How can a small helical protein grip a surface that is both charged and greasy? The site on this bacterial RNA 2',3'-cyclic phosphodiesterase mixes arginines and other polar residues with phenylalanines and valines, and whatever covers it must make up for the water it displaces. The binder is an 88-residue minibinder. All structures and effects described here are computed, and none has been confirmed by experiment.

Target sequence: MIRAFLAVDLPKSYRNGLSEVQGYLKKSGADVRWSSVDNIHLTLKFFGDIDASQIEAIIQAAAGIARTTPPFLLGAEGVGAFPSFRNPRVIWLGLNGQTESLTRLHRSLEQVFALLGFPAEKRKFTPHLTLGRVRSNRGREQLQQLLEGVVLPKFDDFSVTCVVLYRSTLRPQGSLYTVLQEIKLNGDTLTAGC

Starting binder: SIKEELYDLIDELEKIVKALAEDKEEVEQYVHILQDAIIEGKMNGDEEDIKLFNDLLKELVELAGGKDKKAIELAEELKKLYKELVNQ

Computed backbone of the complex, before any changes:
Amino acid sequence: MIRAFLAVDLPKSYRNGLSEVQGYLKKSGADVRWSSVDNIHLTLKFFGDIDASQIEAIIQAAAGIARTTPPFLLGAEGVGAFPSFRNPRVIWLGLNGQTESLTRLHRSLEQVFALLGFPAEKRKFTPHLTLGRVRSNRGREQLQQLLEGVVLPKFDDFSVTCVVLYRSTLRPQGSLYTVLQEIKLNGDTLTAGC
Amino acid sequence: SIKEELYDLIDELEKIVKALAEDKEEVEQYVHILQDAIIEGKMNGDEEDIKLFNDLLKELVELAGGKDKKAIELAEELKKLYKELVNQ
């Protein structure tokens, strides 16, 4: 059994910026399980535990969609917290840019993966990057103040040019993600395979 | 499937809590987290994710006043099913 998911990678500049935001928020002293910035991805599909024999079919289905999907731009919108800054339980970075292109990609992938036996999620796709999960009320007021006053580092728009199939391995020190396949987006119908 | 049952129960709980809560948008924010956890819970499969899910359900029931019998029953069923999903 292999635990797998399909995601969009972040550029190094985003990982550095996310680390800076986390560092600022850590000053609250709040009890937060912060995501490792190397593990932060924009997840498109979680397959769960799959048989290794299913990997090739997943790759081919994703490649079919990717072949007709032109690259697109995403950007950062701002820091948020669910359910609110006053009771933050999940801290996240919002995304903007060509989010309609991202939503169409997600919907198309869900459709082809459903044909492989991975049912579409019923929830509305609302892309964001999880920065941390709050474990207790320790430092909550200080965290709220920092969330309300956060000034983002510069996040340039980035081009989504690939989707990546990852294997997830649980270790005592946290999840390890390894690349099973990179799948390039090739939206130009005038150039084969590009 | 377990995910379909979880989504259906969350929808039912949301309807009850929205009918009773003062801030319906806050209810929607709780529902969003719970749905994200259903999607992501199999990725991590750890006890902290289960604890967060359970805490959010408790808080959601409190938005409805904390005494609605059906909301409490749905929350307990959701806790059980989410633990099953994570431990698959």

Each mutant is made from the best design so far, called the reference, and compared with it. Mutations are always in the binder, and the target's residues are identified as such.

In helix 3, binder Asp49 and Asp55 form salt bridges with target Arg33 and Arg89, respectively. What effect does D49E/D55Y have on affinity?

Predicted affinity falls sharply. Glu49 keeps its bridge, while Tyr55 lies against target Arg89 and hydrogen-bonds to it and to target Asn137. Binder Tyr7 and Ile39 lose packing elsewhere, so the larger side chains may disturb the overall fit.

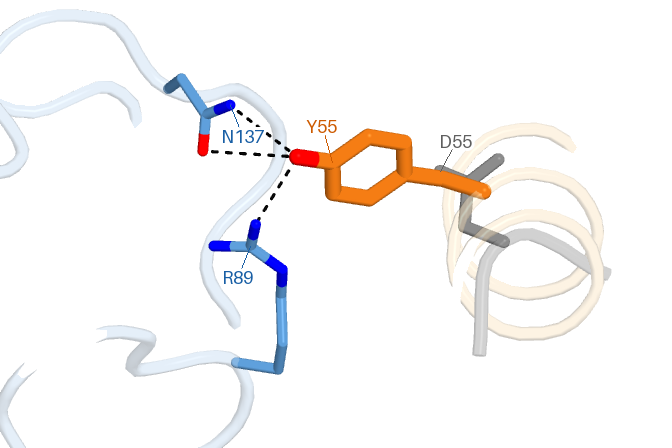
D55Y beside target Arg89 and Asn137, with the old side chain gray, the new one orange and target residues blue. Each close-up shows one of several predicted models, with close polar atoms joined by dashes; the description keeps to bonds found in a majority of the models.

Gln35 in helix 2 rests against target Arg123, and loop residue Met43 only grazes target Arg3 and Phe46. Gain, loss or no change from Q35K/M43N?

A predicted gain, and this mutant becomes the reference. Lys35 keeps the same contact. Asn43 settles against target Arg3 and Phe46 and hydrogen-bonds to the target backbone at Ala4 and Gly48, while binder Asp49 adds a bridge to target Arg133. An amide can both donate and accept hydrogen bonds, which probably suits these strands, although neither mutation is tested alone.

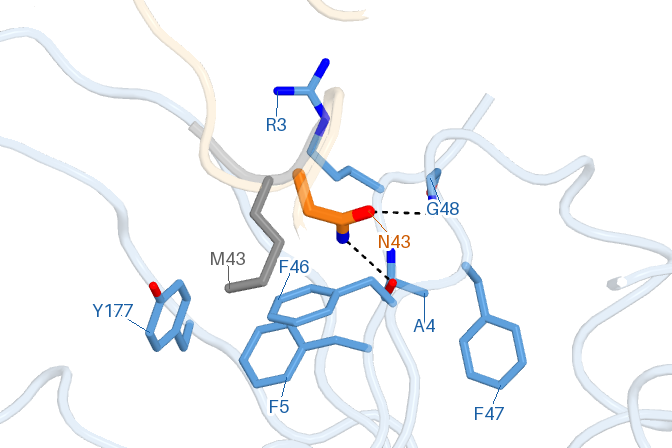
M43N among target Arg3, Ala4, Phe46 and Gly48.

Tyr7 in helix 1 touches target Glu121 and Lys122, hydrogen-bonding to the glutamate, and loop residue Asn44 brushes target Phe46 and Tyr177. True or false: relative to the reference, Y7N/N44I would favor binding?

False; it is predicted to disfavor binding strongly. Asn7 makes no lasting contact, Ile44 hardly reaches target Arg3, and binder Lys3 loses its bridge to target Glu121. The mutant seems to give up the ring's packing with little in return.

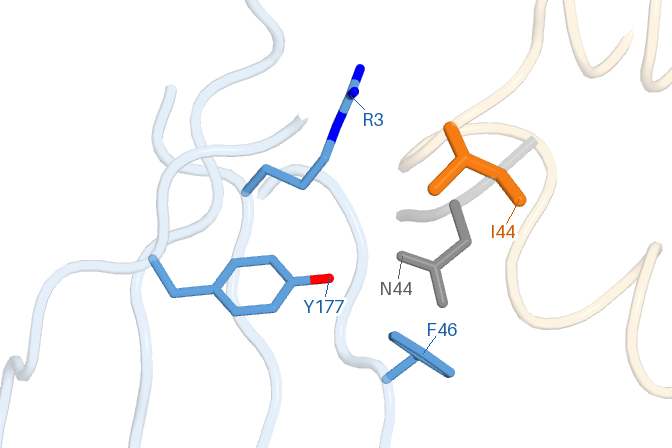
N44I near target Arg3, Phe46 and Tyr177.

Glu4 in helix 1 has no regular partner, while Glu48 in helix 3 pairs with target Arg33 and Arg135. Is E4Y/E48K worth pursuing for binding?

No, it is expected to bind much worse. Tyr4 also finds no partner, Lys48 pairs with target Asp31, and the binder shifts position. Reversing a charge beside two arginines is the likelier cause, and the new salt bridge apparently cannot compensate.

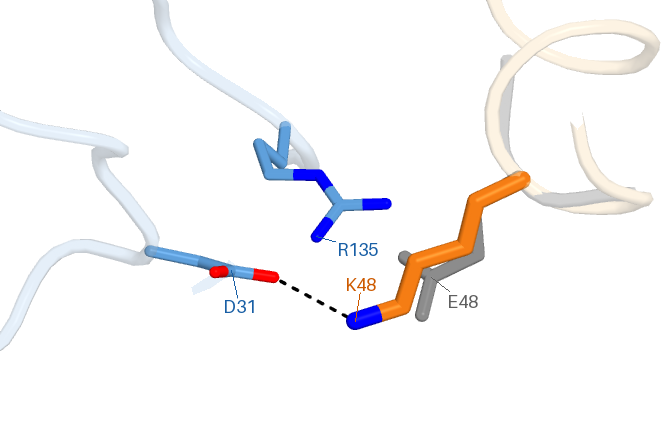
E48K with target Asp31 and Arg135, the old binder overlaid on the new pose.

Tyr7 hydrogen-bonds to target Glu121, and Leu56 in helix 3 leans on target Arg89. If we make Y7F/L56F, do we lose affinity?

Yes, predicted affinity falls. Phe7, lacking the hydroxyl, keeps only its contact with target Lys122, and the Lys3 bridge disappears again. Phe56 meets the same arginine as leucine did. Either the lost polar contacts or the extra bulk at position 56 could be responsible.

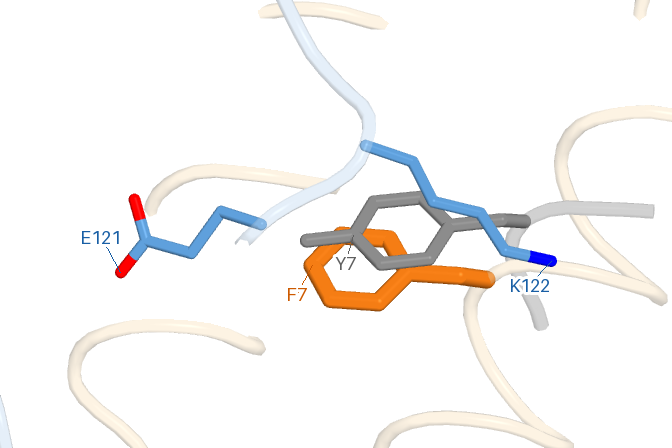
Y7F beside target Glu121 and Lys122.

Asp36 in helix 2 forms a salt bridge with target Arg123, and Leu52 in helix 3 lies against target Arg89 and Arg133. Does D36Y/L52K compromise recognition of the target?

Yes, modelled recognition is severely compromised. The binder cannot be placed reliably, so its new contacts are unknown. Both mutations are plausible causes, since one removes an arginine's counter-charge and the other brings a positive charge toward two arginines.

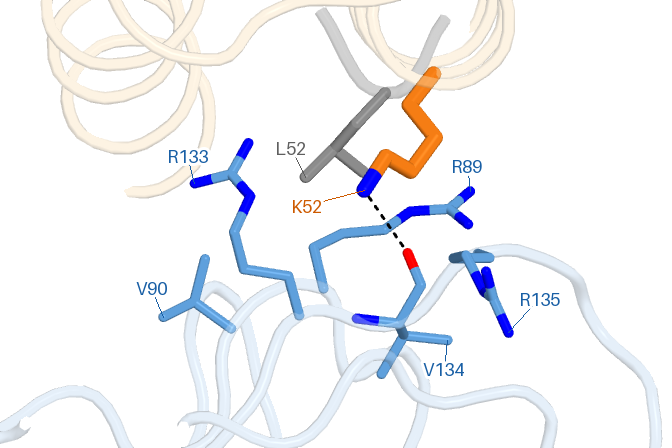
L52K with target Arg89, Val90 and Arg133.

Ile39 in helix 2 contacts target Phe46, Glu121 and Arg123. Loop residue Lys42 pairs with target Asp49 and, despite their like charges, sits against target Arg3, hydrogen-bonding to it through its own backbone. How does I39Q/K42E affect affinity?

Computed affinity decreases greatly. Gln39 retains only target Phe46, and Glu42 merely skims target Arg3 and Gly48. An acid might look attractive beside that arginine, but it forfeits the bridge to target Asp49 and may be repelled by it. Reduced packing at position 39 could add to the cost.

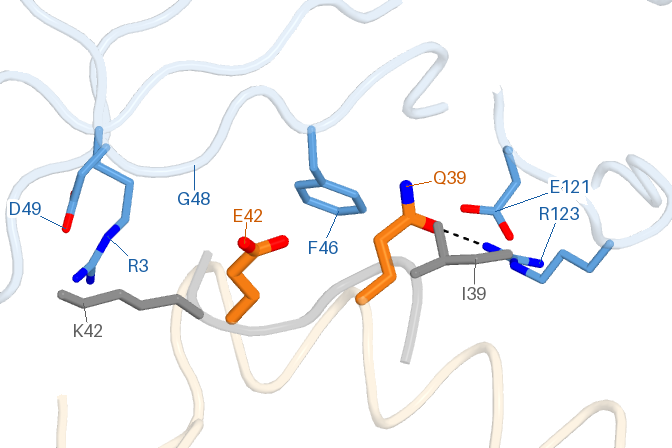
I39Q/K42E with target Arg3, Phe46, Asp49, Glu121 and Arg123.

Binder Asp36 pairs with target Arg123, and binder Asp49 with target Arg33 and Arg133. Gain, loss or no change from D36Y/D49Y?

A large predicted loss, again with no trustworthy placement of the binder. Bulky neutral rings presumably cannot stand in for compact acids facing arginines. D36Y is common to both mutants that could not be placed, which makes it suspect without isolating it.

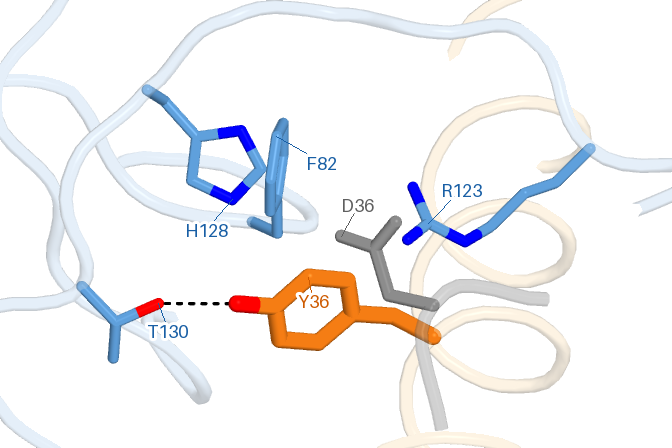
D36Y near target Phe82, Arg123 and His128.

Ile39 sits against target Phe46, Glu121 and Arg123, and Leu52 against target Arg89 and Arg133. True or false: I39A/L52F would favor binding?

True, by prediction, and the new reference carries these mutations along with Q35K/M43N. Ala39 gives up target Phe46 but keeps its other neighbors. Phe52 retains both arginines and also reaches target Val90. Elsewhere, Glu26 gains contacts with target Pro83 and Asn87, while Asp55 loses its bridge to target Arg89. A flat ring can lie along arginine side chains and cover a valine, a plausible source of the gain, though the smaller residue at 39 may contribute.

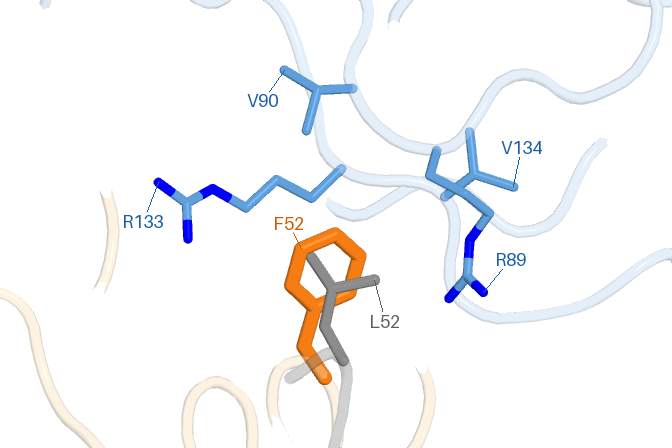
L52F among target Arg89, Val90, Arg133 and Val134.

Asp36 still pairs with target Arg123, and loop residue Asp46 pairs with target Arg33. Is D36L/D46H worth pursuing for binding?

No, it is predicted to bind worse. Leu36 makes only glancing contact with target Arg123 and His128, and His46 holds no steady contact. Losing both salt bridges is the likely reason, consistent with the earlier replacements of Asp36.

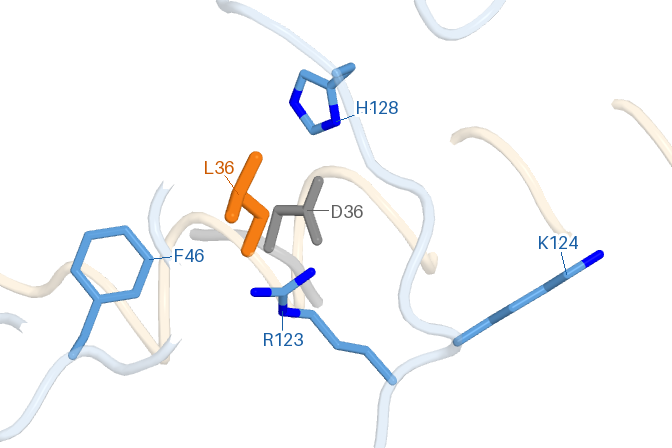
D36L near target Phe46, Arg123 and His128.

Asn43 hydrogen-bonds to the target backbone at Ala4 and Gly48, and Phe52 covers target Arg89, Val90 and Arg133. If we make N43G/F52H, do we lose affinity?

Yes, modelled affinity drops. Gly43 has no side chain to make those bonds and scarcely meets target Arg3 and Leu170. His52 touches target Arg133 and hydrogen-bonds to the backbone of target Arg89, but leaves the valine. That bond probably cannot repay the lost amide and nonpolar packing.

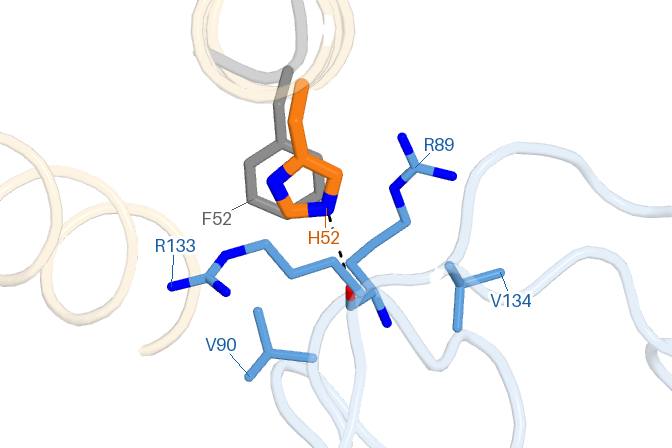
F52H with target Arg89, Val90 and Arg133.

Ile33 in helix 2 nestles against target Phe82 and Val90, while Asn43 bonds to the target backbone. Does I33F/N43D compromise recognition?

Yes, predicted recognition suffers badly. Phe33 keeps both neighbors and adds target His128. Asp43 trades the backbone bonds for a salt bridge with target Arg3 and hydrogen bonds to target Ser168 and Tyr177. These contacts look favorable and do not readily explain the result. Aspartate's inability to donate a side-chain hydrogen bond may matter, as may crowding by the ring.

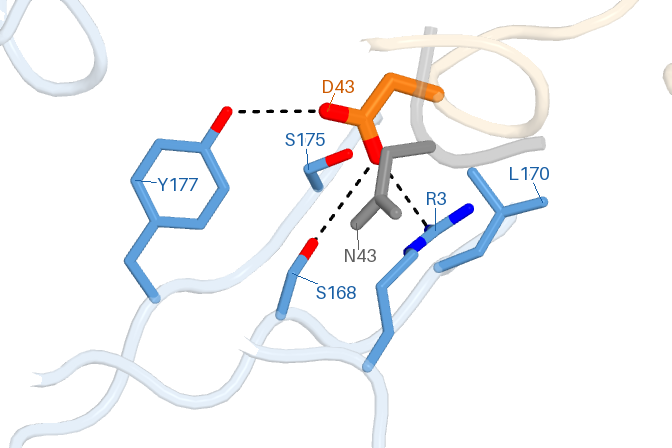
N43D with target Arg3, Ser168 and Tyr177, the old binder overlaid on the new pose.

Lys35 lies along target Arg123, and Phe52 spans target Arg89, Val90 and Arg133. What does K35M/F52V do to affinity?

Predicted affinity decreases steeply. Met35 preserves the arginine contact, but Val52 loses the ring's partners and only brushes target Val134, and the binder shifts. Valine is probably too short for a patch that both leucine and phenylalanine reach, though a cost from Met35 cannot be excluded.

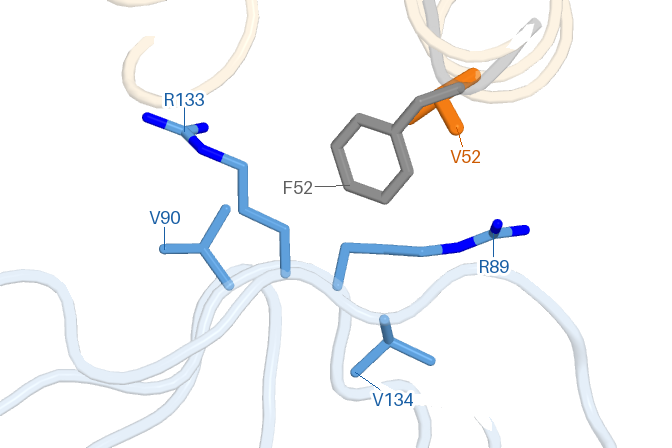
F52V with target Arg89, Val90, Arg133 and Val134.

Glu4 now lightly touches target Lys122, while Glu48 rests on target Arg33 and pairs with target Arg135. Gain, loss or no change from E4L/E48R?

A large computed loss. Leu4 finds target Pro119, but Arg48 puts its positive charge close to both arginines. Lysine and arginine at 48 have now each accompanied a large loss, pointing to a need for the acid there.

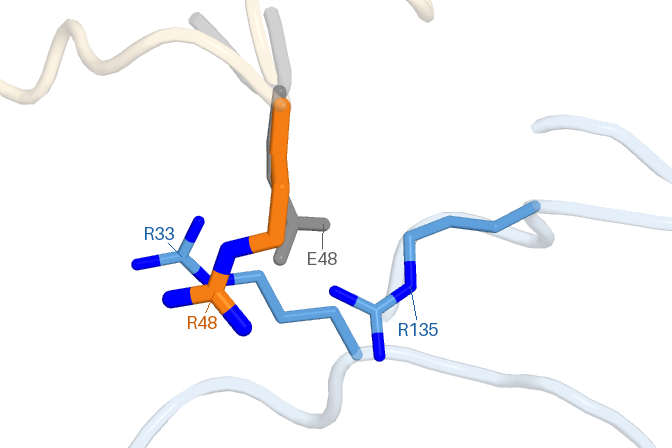
E48R beside target Arg33 and Arg135.

In helix 2, Gln29 contacts target Phe82 and Pro83, and His32 shares that phenylalanine. True or false: Q29N/H32I would favor binding?

False; predicted binding is about the same, so the reference stays. Both replacements keep the packing, and Asn29 adds a hydrogen bond to the backbone of target Pro83. Lys3 and Tyr7 lose their polar links to target Glu121 with no net penalty, suggesting that those links alone do not explain earlier losses.

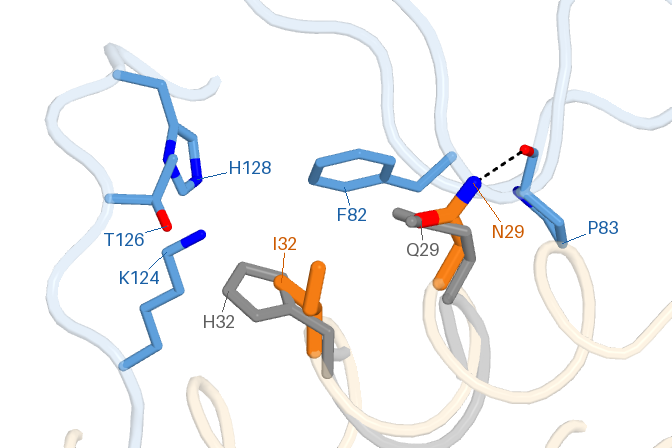
Q29N/H32I near target Phe82, Pro83 and Thr126.

Glu4 and Asp55 make only marginal contact with target Lys122 and Arg89, respectively. Is E4N/D55E worth pursuing?

Not for binding, which is predicted to be essentially unchanged, and it is not kept. Asn4 remains marginal, while the longer Glu55 restores a salt bridge to target Arg89. That arginine already pairs with binder Glu59, so another acid may add little.

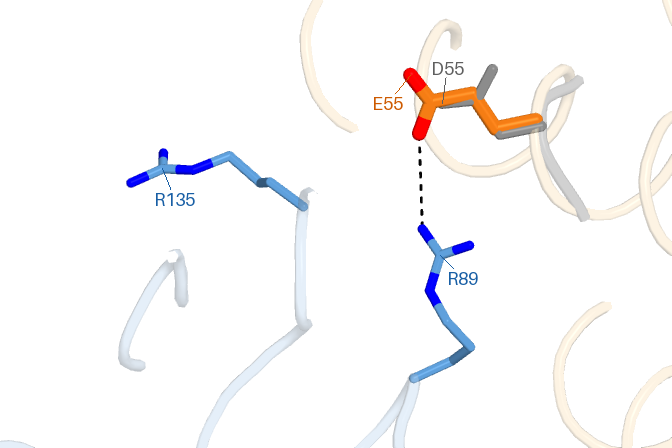
D55E with target Arg89 and Arg135.

Gln29 lies against target Phe82 and Pro83, and Ala39 against target Glu121 and Arg123. If we make Q29M/A39V, do we lose affinity?

No, expected affinity holds about level, and the reference stands. Met29 keeps the same neighbors, and Val39 regains target Phe46. The lack of a clear benefit suggests that this contact counts for little, as the earlier move from isoleucine to alanine also implied.

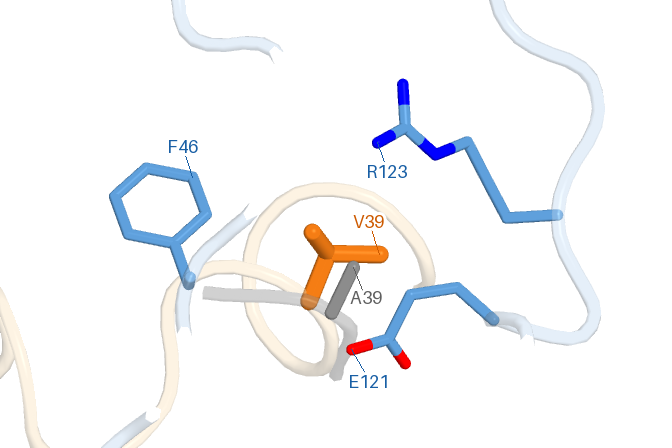
A39V among target Phe46, Glu121 and Arg123.

Gln29 and His32 both touch target Phe82, with Gln29 also reaching target Pro83. Does Q29S/H32Q compromise recognition?

No, modelled recognition is essentially unaffected, and the mutations are not carried forward. Ser29 keeps only the proline, while Gln32 keeps the phenylalanine and hydrogen-bonds to the backbone of target Lys124. This stretch of helix 2 appears to accept varied side chains.

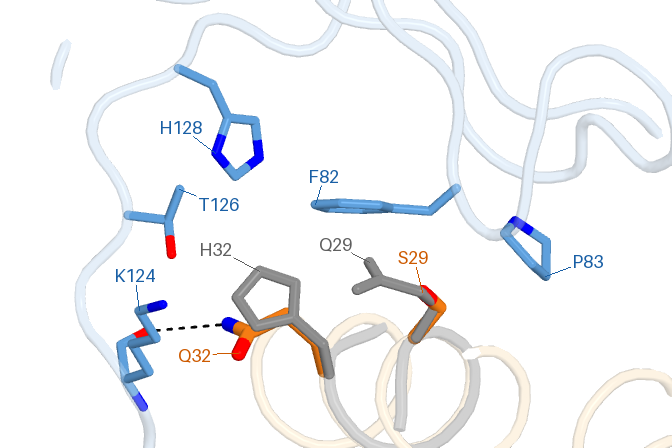
Q29S/H32Q with target Phe82, Pro83 and Lys124.

The best design overall is Q35K/I39A/M43N/L52F. It is predicted to bind far better than the starting binder, and its interface is modelled with confidence.

Final binder: SIKEELYDLIDELEKIVKALAEDKEEVEQYVHILKDAIAEGKNNGDEEDIKFFNDLLKELVELAGGKDKKAIELAEELKKLYKELVNQ

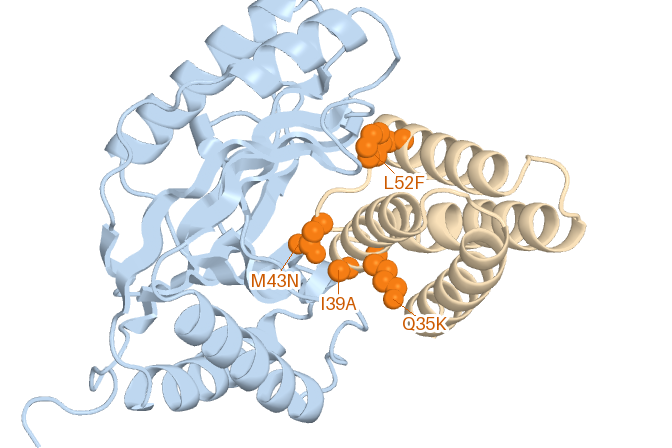
The whole final complex, with the target pale blue, the binder pale orange and the side chains that differ from the start as orange spheres.

Because mutations come in pairs, preferences at single positions remain inferences. The predictions favor acids facing the target's arginines: binder Asp36 for target Arg123, and binder Asp46, Glu48 and Asp49 for the target's Arg33, Arg133 and Arg135. Binder Glu40 and Glu59 make similar bridges but are untested. At position 42 the favored charge is positive, with lysine facing target Asp49.

They also favor asparagine at 43 to hydrogen-bond with the target backbone, and phenylalanine at 52 to cover target Val90 and the nearby arginines. Tyr7, Ile33 and Leu56 are best retained for packing, and alanine or valine suffices at 39. Positions 29 and 32 tolerate variety, while 4 accepts asparagine and 55 either acid.

The predictions argue against positive charge at 48 or 52, an acid at 42 or 43, loss of the acid at 36, glycine at 43, and a short or polar side chain at 52.